Substitutions in a minibinder designed against a biotin carboxyl carrier protein

The target is the biotin carboxyl carrier protein of acetyl-CoA carboxylase from a PVC-group bacterium, possibly one domain of it.

Target sequence: MKKNDLSVFEIEKDGFRLKLQKDPATQSAAATSPAGSSPSQTETTISETAPSTPQSVESLLLREIVSPMVGTFYRSGSPDGPPFVDVGKTVTEDTVVCIIEAMKVMNEIKAETGGVIAEVVAENGKPVQFGQVLFRVR

The site combines N-terminal strands, bearing F9, I11, F16, L18 and L20, with a surface that includes M69, V70, M103 and F130. The 67-residue binder meets it with two helices, a loop and a C-terminal strand.

Starting binder: SSKEERERIFRKLNKAAHKLLELFEEAEDKGDDEEMEEIRKAYQRLNKIMQEFYDGKIDNVEVEIEN

Every structure and effect on binding described here is computed, not measured. Each trial modifies the baseline, the best design so far, and is compared with it. Substitutions always refer to the binder.

Trial 1. E28→W in helix 1 with N60→Y in the loop is predicted to be advantageous. E28 only grazes target K104, whereas tryptophan packs against it, plausibly because a broad ring suits lysine's hydrocarbon stem. Y60 keeps the backbone hydrogen bond and packing with target D23 but loses a second hydrogen bond. Neither substitution is tested alone, and both enter the baseline.

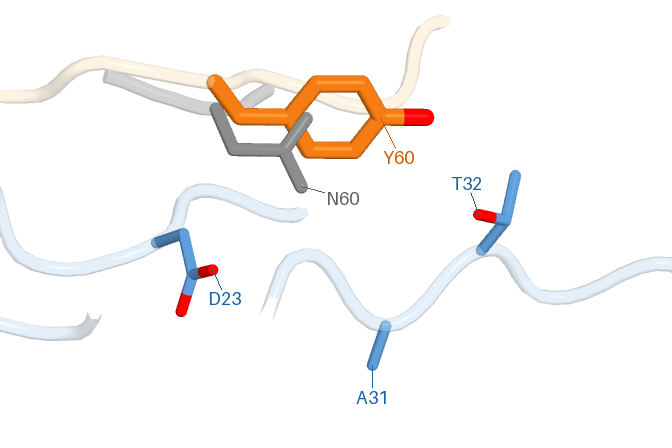
N60→Y near target D23, with the old binder overlaid on the new pose, the old side chain gray, the new one orange and target residues blue. Each close-up shows one of several predicted models, with close polar atoms joined by dashes; the text counts only contacts that most of the models share.

Trial 2. With N14→T and K19→V, both in helix 1, predicted binding is much weaker. N14 packs against target Q129 and F130 and hydrogen-bonds to the F130 backbone; the shorter threonine merely brushes Q129. Valine preserves the packing of K19 on target F16, so the lost asparagine contacts are the likelier cause. The baseline stands.

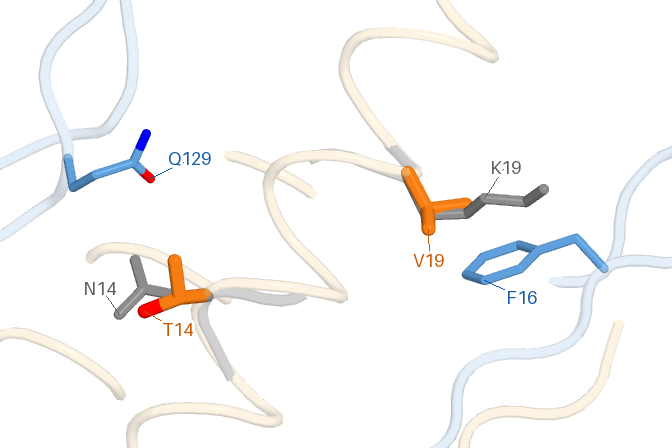
N14→T and K19→V with target Q129 and F16.

Trial 3. E4→F, N14→I and H18→F in helix 1, with R40→K in helix 2, are predicted to be deleterious. F18 extends the histidine's packing on target V70 to P127 and Q129, K40 still rests on target M103, and position 4 makes no stable contact either way. Isoleucine retains target Q129 but loses F130, and its side chain cannot hydrogen-bond, which may outweigh the added packing. None is kept.

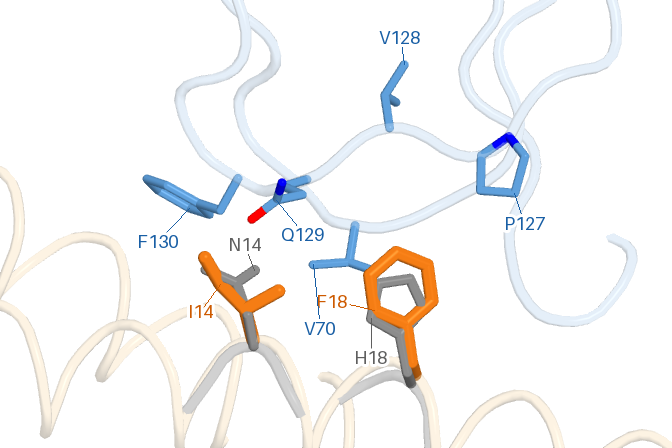
H18→F and N14→I beside target V70, P127, Q129 and F130.

Trial 4. A17→K in helix 1 with E64→N in the strand is predicted to be highly damaging, and is dropped. No reliable pose emerges, so only the former contacts are known. A17 packs against target V70, where a long, charged lysine may not fit. E64 pairs with target K19 through the backbone, which asparagine could also do, although it favors strands less.

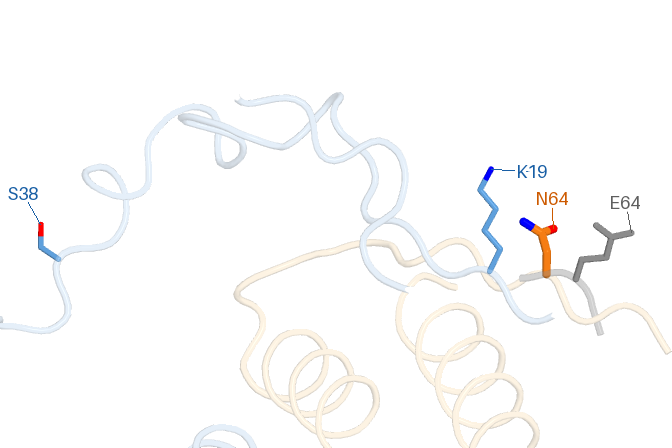
E64→N with target K19 and S38.

Trial 5. Predicted binding is far weaker with Y43→P in helix 2 and E64→D in the strand. The complex cannot be modelled with confidence, and the pair is discarded. Y43 packs on target M69 and M103 and hydrogen-bonds to the V70 backbone. Proline lacks both the aromatic ring and the hydroxyl, and tends to break helices. Aspartate, a poor strand former, may also disturb pairing with target K19.

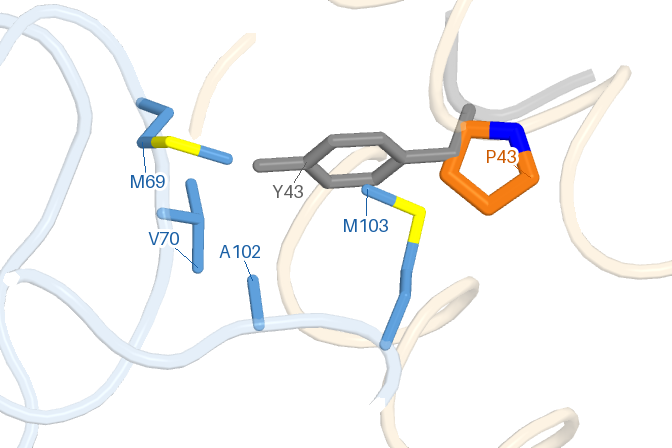
Y43→P with target M69, V70, A102 and M103.

Trial 6. N14→V in helix 1, E35→R and E52→S in helix 2, and Y60→V in the loop are together predicted to be severely deleterious. The binder's placement becomes uncertain. The substitutions remove the amide at target F130, the acids that form salt bridges with target K13 and K22, and the ring at target D23. R35 would also bring a positive charge toward K13. The cost cannot be apportioned, and the baseline is retained.

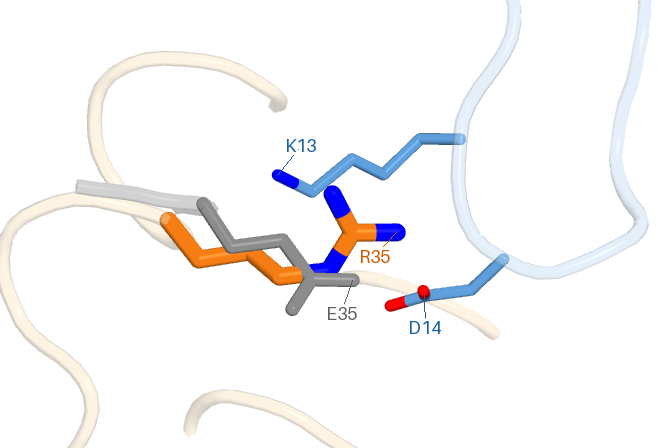
E35→R with target K13 and D14.

Trial 7. K30→R in helix 1 and D59→E in the loop are predicted to be neutral. Both conserve charge at the margins: position 30 has no persistent target contact, and position 59 loses only a glancing one with target D23. Neither is adopted.

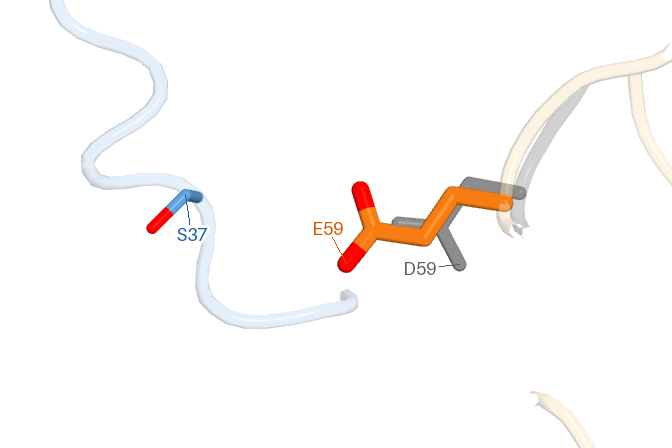
D59→E with target S37.

Trial 8. Combining L20→Y in helix 1, G56→S and D59→S in the loop, and E64→A in the strand weakens predicted binding. L20 lightly touches target I11 and F16, while tyrosine packs on both, plus F9 and L18. A64 keeps the backbone bond to target K19, S56 remains off the interface, and S59 barely reaches it. These contacts do not explain the decline, though burying a hydroxyl or losing a flexible glycine might. The set is rejected.

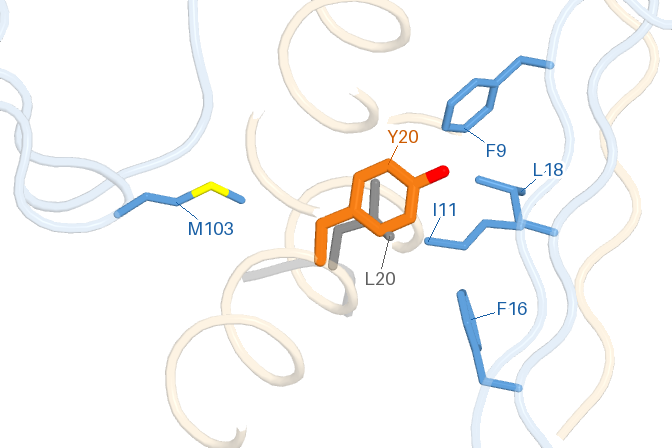
L20→Y among target F9, I11, F16, L18 and M103.

Trial 9. K15→R and L20→I, both in helix 1, are predicted to be tolerated. Position 15 stays clear of the target. Isoleucine grazes target F16 and L18 instead of I11 and F16, suggesting that a similarly sized hydrophobic residue serves about equally well. The baseline does not change.

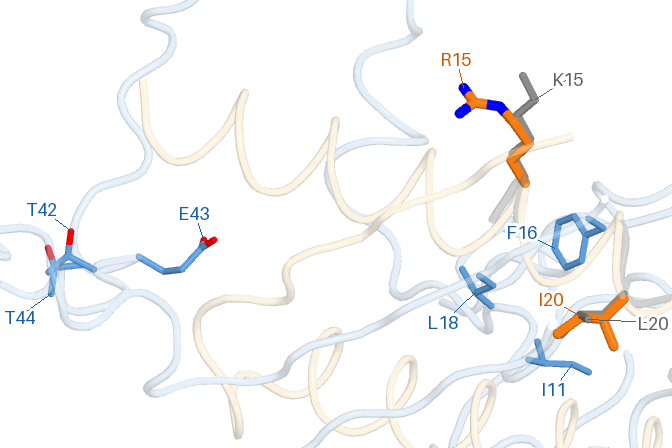
L20→I and K15→R, with target residues including I11, F16 and L18.

Trial 10. F10→Y and N14→Y in helix 1, D59→R in the loop and E66→Q in the strand make predicted binding much weaker. No dependable pose is found. F10 and N14 both contact target F130, so an added hydroxyl and a much bulkier side chain could disrupt that patch. D59 is peripheral, and E66 binds target R17 through backbone atoms that glutamine shares. All are abandoned.

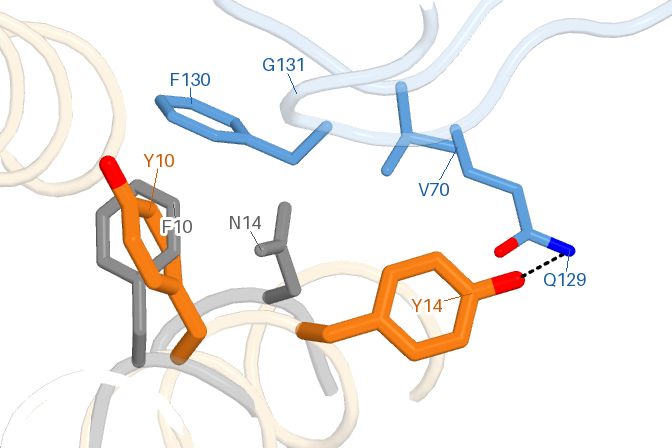
N14→Y and F10→Y with target V70, Q129, F130 and G131.

Trial 11. R8→L and E25→Q in helix 1 leave predicted binding essentially unchanged. Position 8 has no lasting contact before or after. E25 forms a salt bridge with target K104 but lies near the like-charged target E101. Glutamine hydrogen-bonds to K104 instead, so lost attraction and relieved repulsion may cancel. Neither is carried forward.

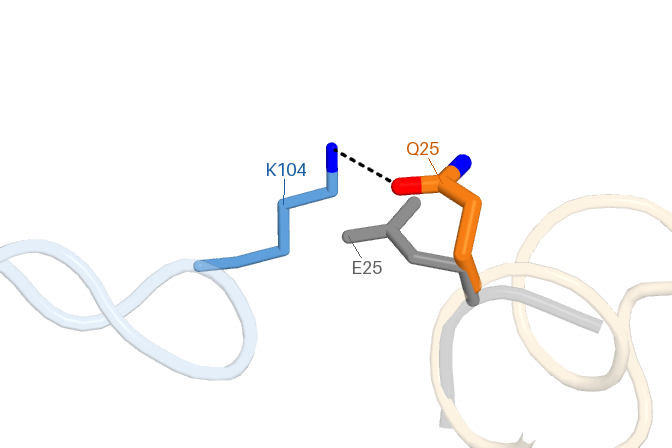
E25→Q with target K104.

Trial 12. L21→I in helix 1, E35→S and I39→L in helix 2, and E62→N in the strand are predicted to be beneficial. Serine replaces a salt bridge to target K13 with a hydrogen bond and removes a negative charge near target D14, possibly a favorable exchange. I21 still packs on target V70 and M103, L39 adds M103 to light contacts with target I11 and K13, and N62 keeps the backbone bond to target Q21. Elsewhere, binder F24 and Y43 gain packing on target K104 and A102, respectively. The gain belongs to the group, and all four join the baseline.

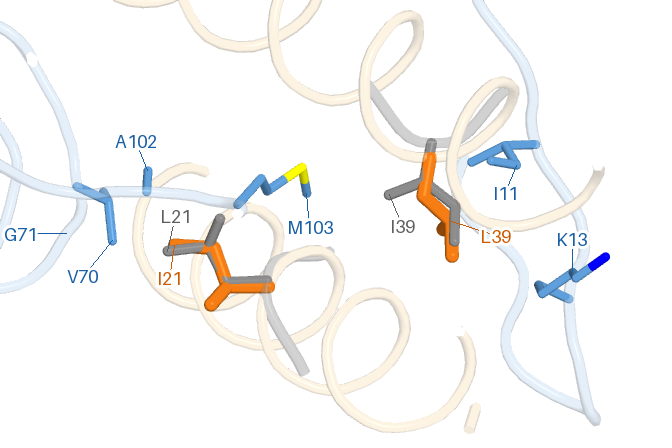
L21→I and I39→L with target I11, K13, V70, A102 and M103.

Trial 13. K19→W and L23→H in helix 1, E38→Q in helix 2 and N62→V in the strand are predicted to be damaging. Tryptophan extends packing from target F16 to R17 and L18, histidine stays on F16, and valine adds target P24 while still pairing with Q21. Glutamine, however, gives up the packing of E38 on target I11 and its salt bridge with K13. That loss may matter especially now that position 35 is uncharged. The baseline is kept.

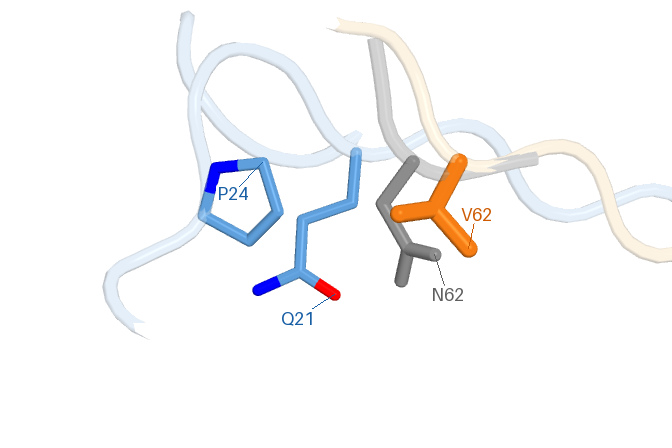
N62→V with target Q21 and P24.

Trial 14. Predicted binding is about the same with K19→Y in helix 1 and K57→N in the loop. The ring packs on target F16 as lysine does, and position 57 trades a faint contact with target Q27 for one with A25. The pair is not taken up.

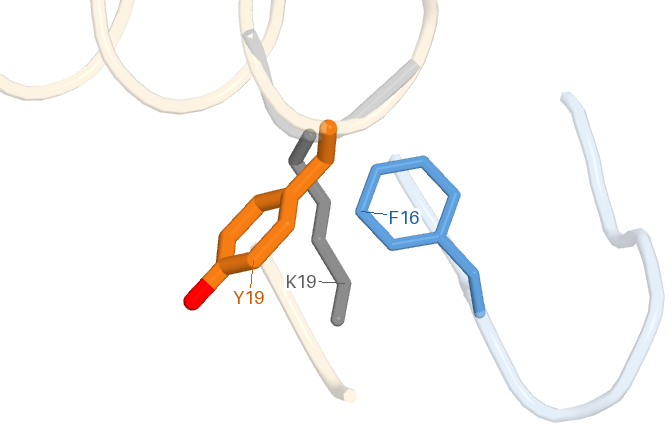
K19→Y with target F16.

Trial 15. K19→Y with L23→F, also in helix 1, is predicted to be neutral. Both positions pack on target F16 before and after, while binder I65 loses that contact. Extra aromatic surface here appears to add little, and the baseline remains.

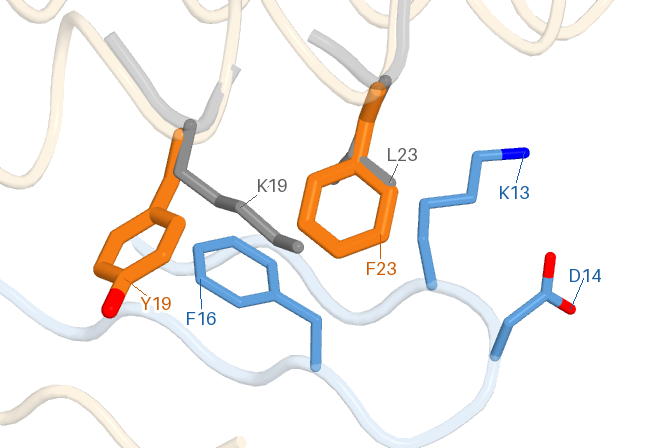
L23→F and K19→Y with target K13, D14 and F16.

Trial 16. The strand substitutions N62→R and E64→L are predicted to be tolerated. Backbone bonds to target Q21 and K19 persist, and leucine packs on K19 as glutamate does. Pairing through the main chain probably explains this latitude. Neither is retained.

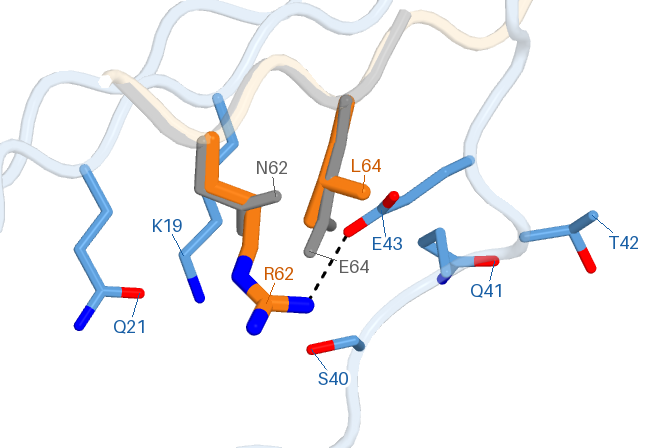
N62→R and E64→L, with target residues including Q21 and K19.

The best design is that of trial 12, carrying L21→I, E28→W, E35→S, I39→L, N60→Y and E62→N. Its predicted binding is much stronger than that of the starting binder, and its interface is modelled with confidence.

Final binder: SSKEERERIFRKLNKAAHKLIELFEEAWDKGDDESMEELRKAYQRLNKIMQEFYDGKIDYVNVEIEN

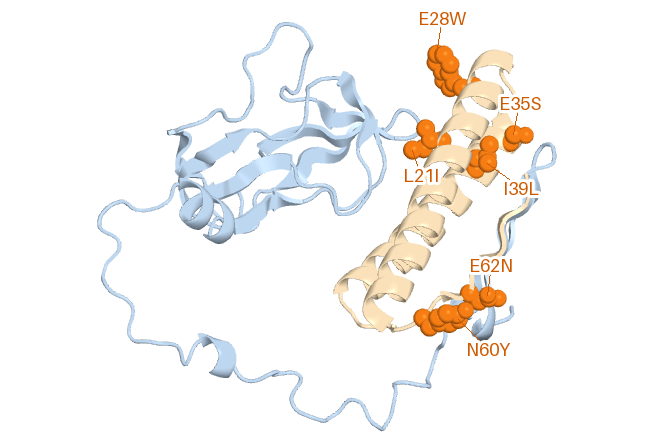
The final complex, with the target pale blue, the binder pale orange and side chains that differ from the start as orange spheres.

The predictions favor a binder that covers the target's hydrophobic patches while pairing with its strand, although every lesson comes from combined substitutions. Target F130 is met by binder F10, M50 and Y54, and by the amide of N14; every variant replacing that asparagine fares worse. The surface around target V70 and M103 suits a small residue at binder position 17, an aliphatic one at 21 and tyrosine at 43, with aromatic rings at 24 and 28 against target K104. Target K13 appears to suit an acid at binder position 38 and a small hydrogen-bonding residue at 35.

Binder positions 62, 64 and 66 pair with target Q21, K19 and R17 through the backbone, and the first two accept some side-chain variation. The predictions discourage proline in helix 2, lysine at 17, and asparagine or aspartate at 64. They give no reason to add bulk around target F16 or to alter positions away from the interface.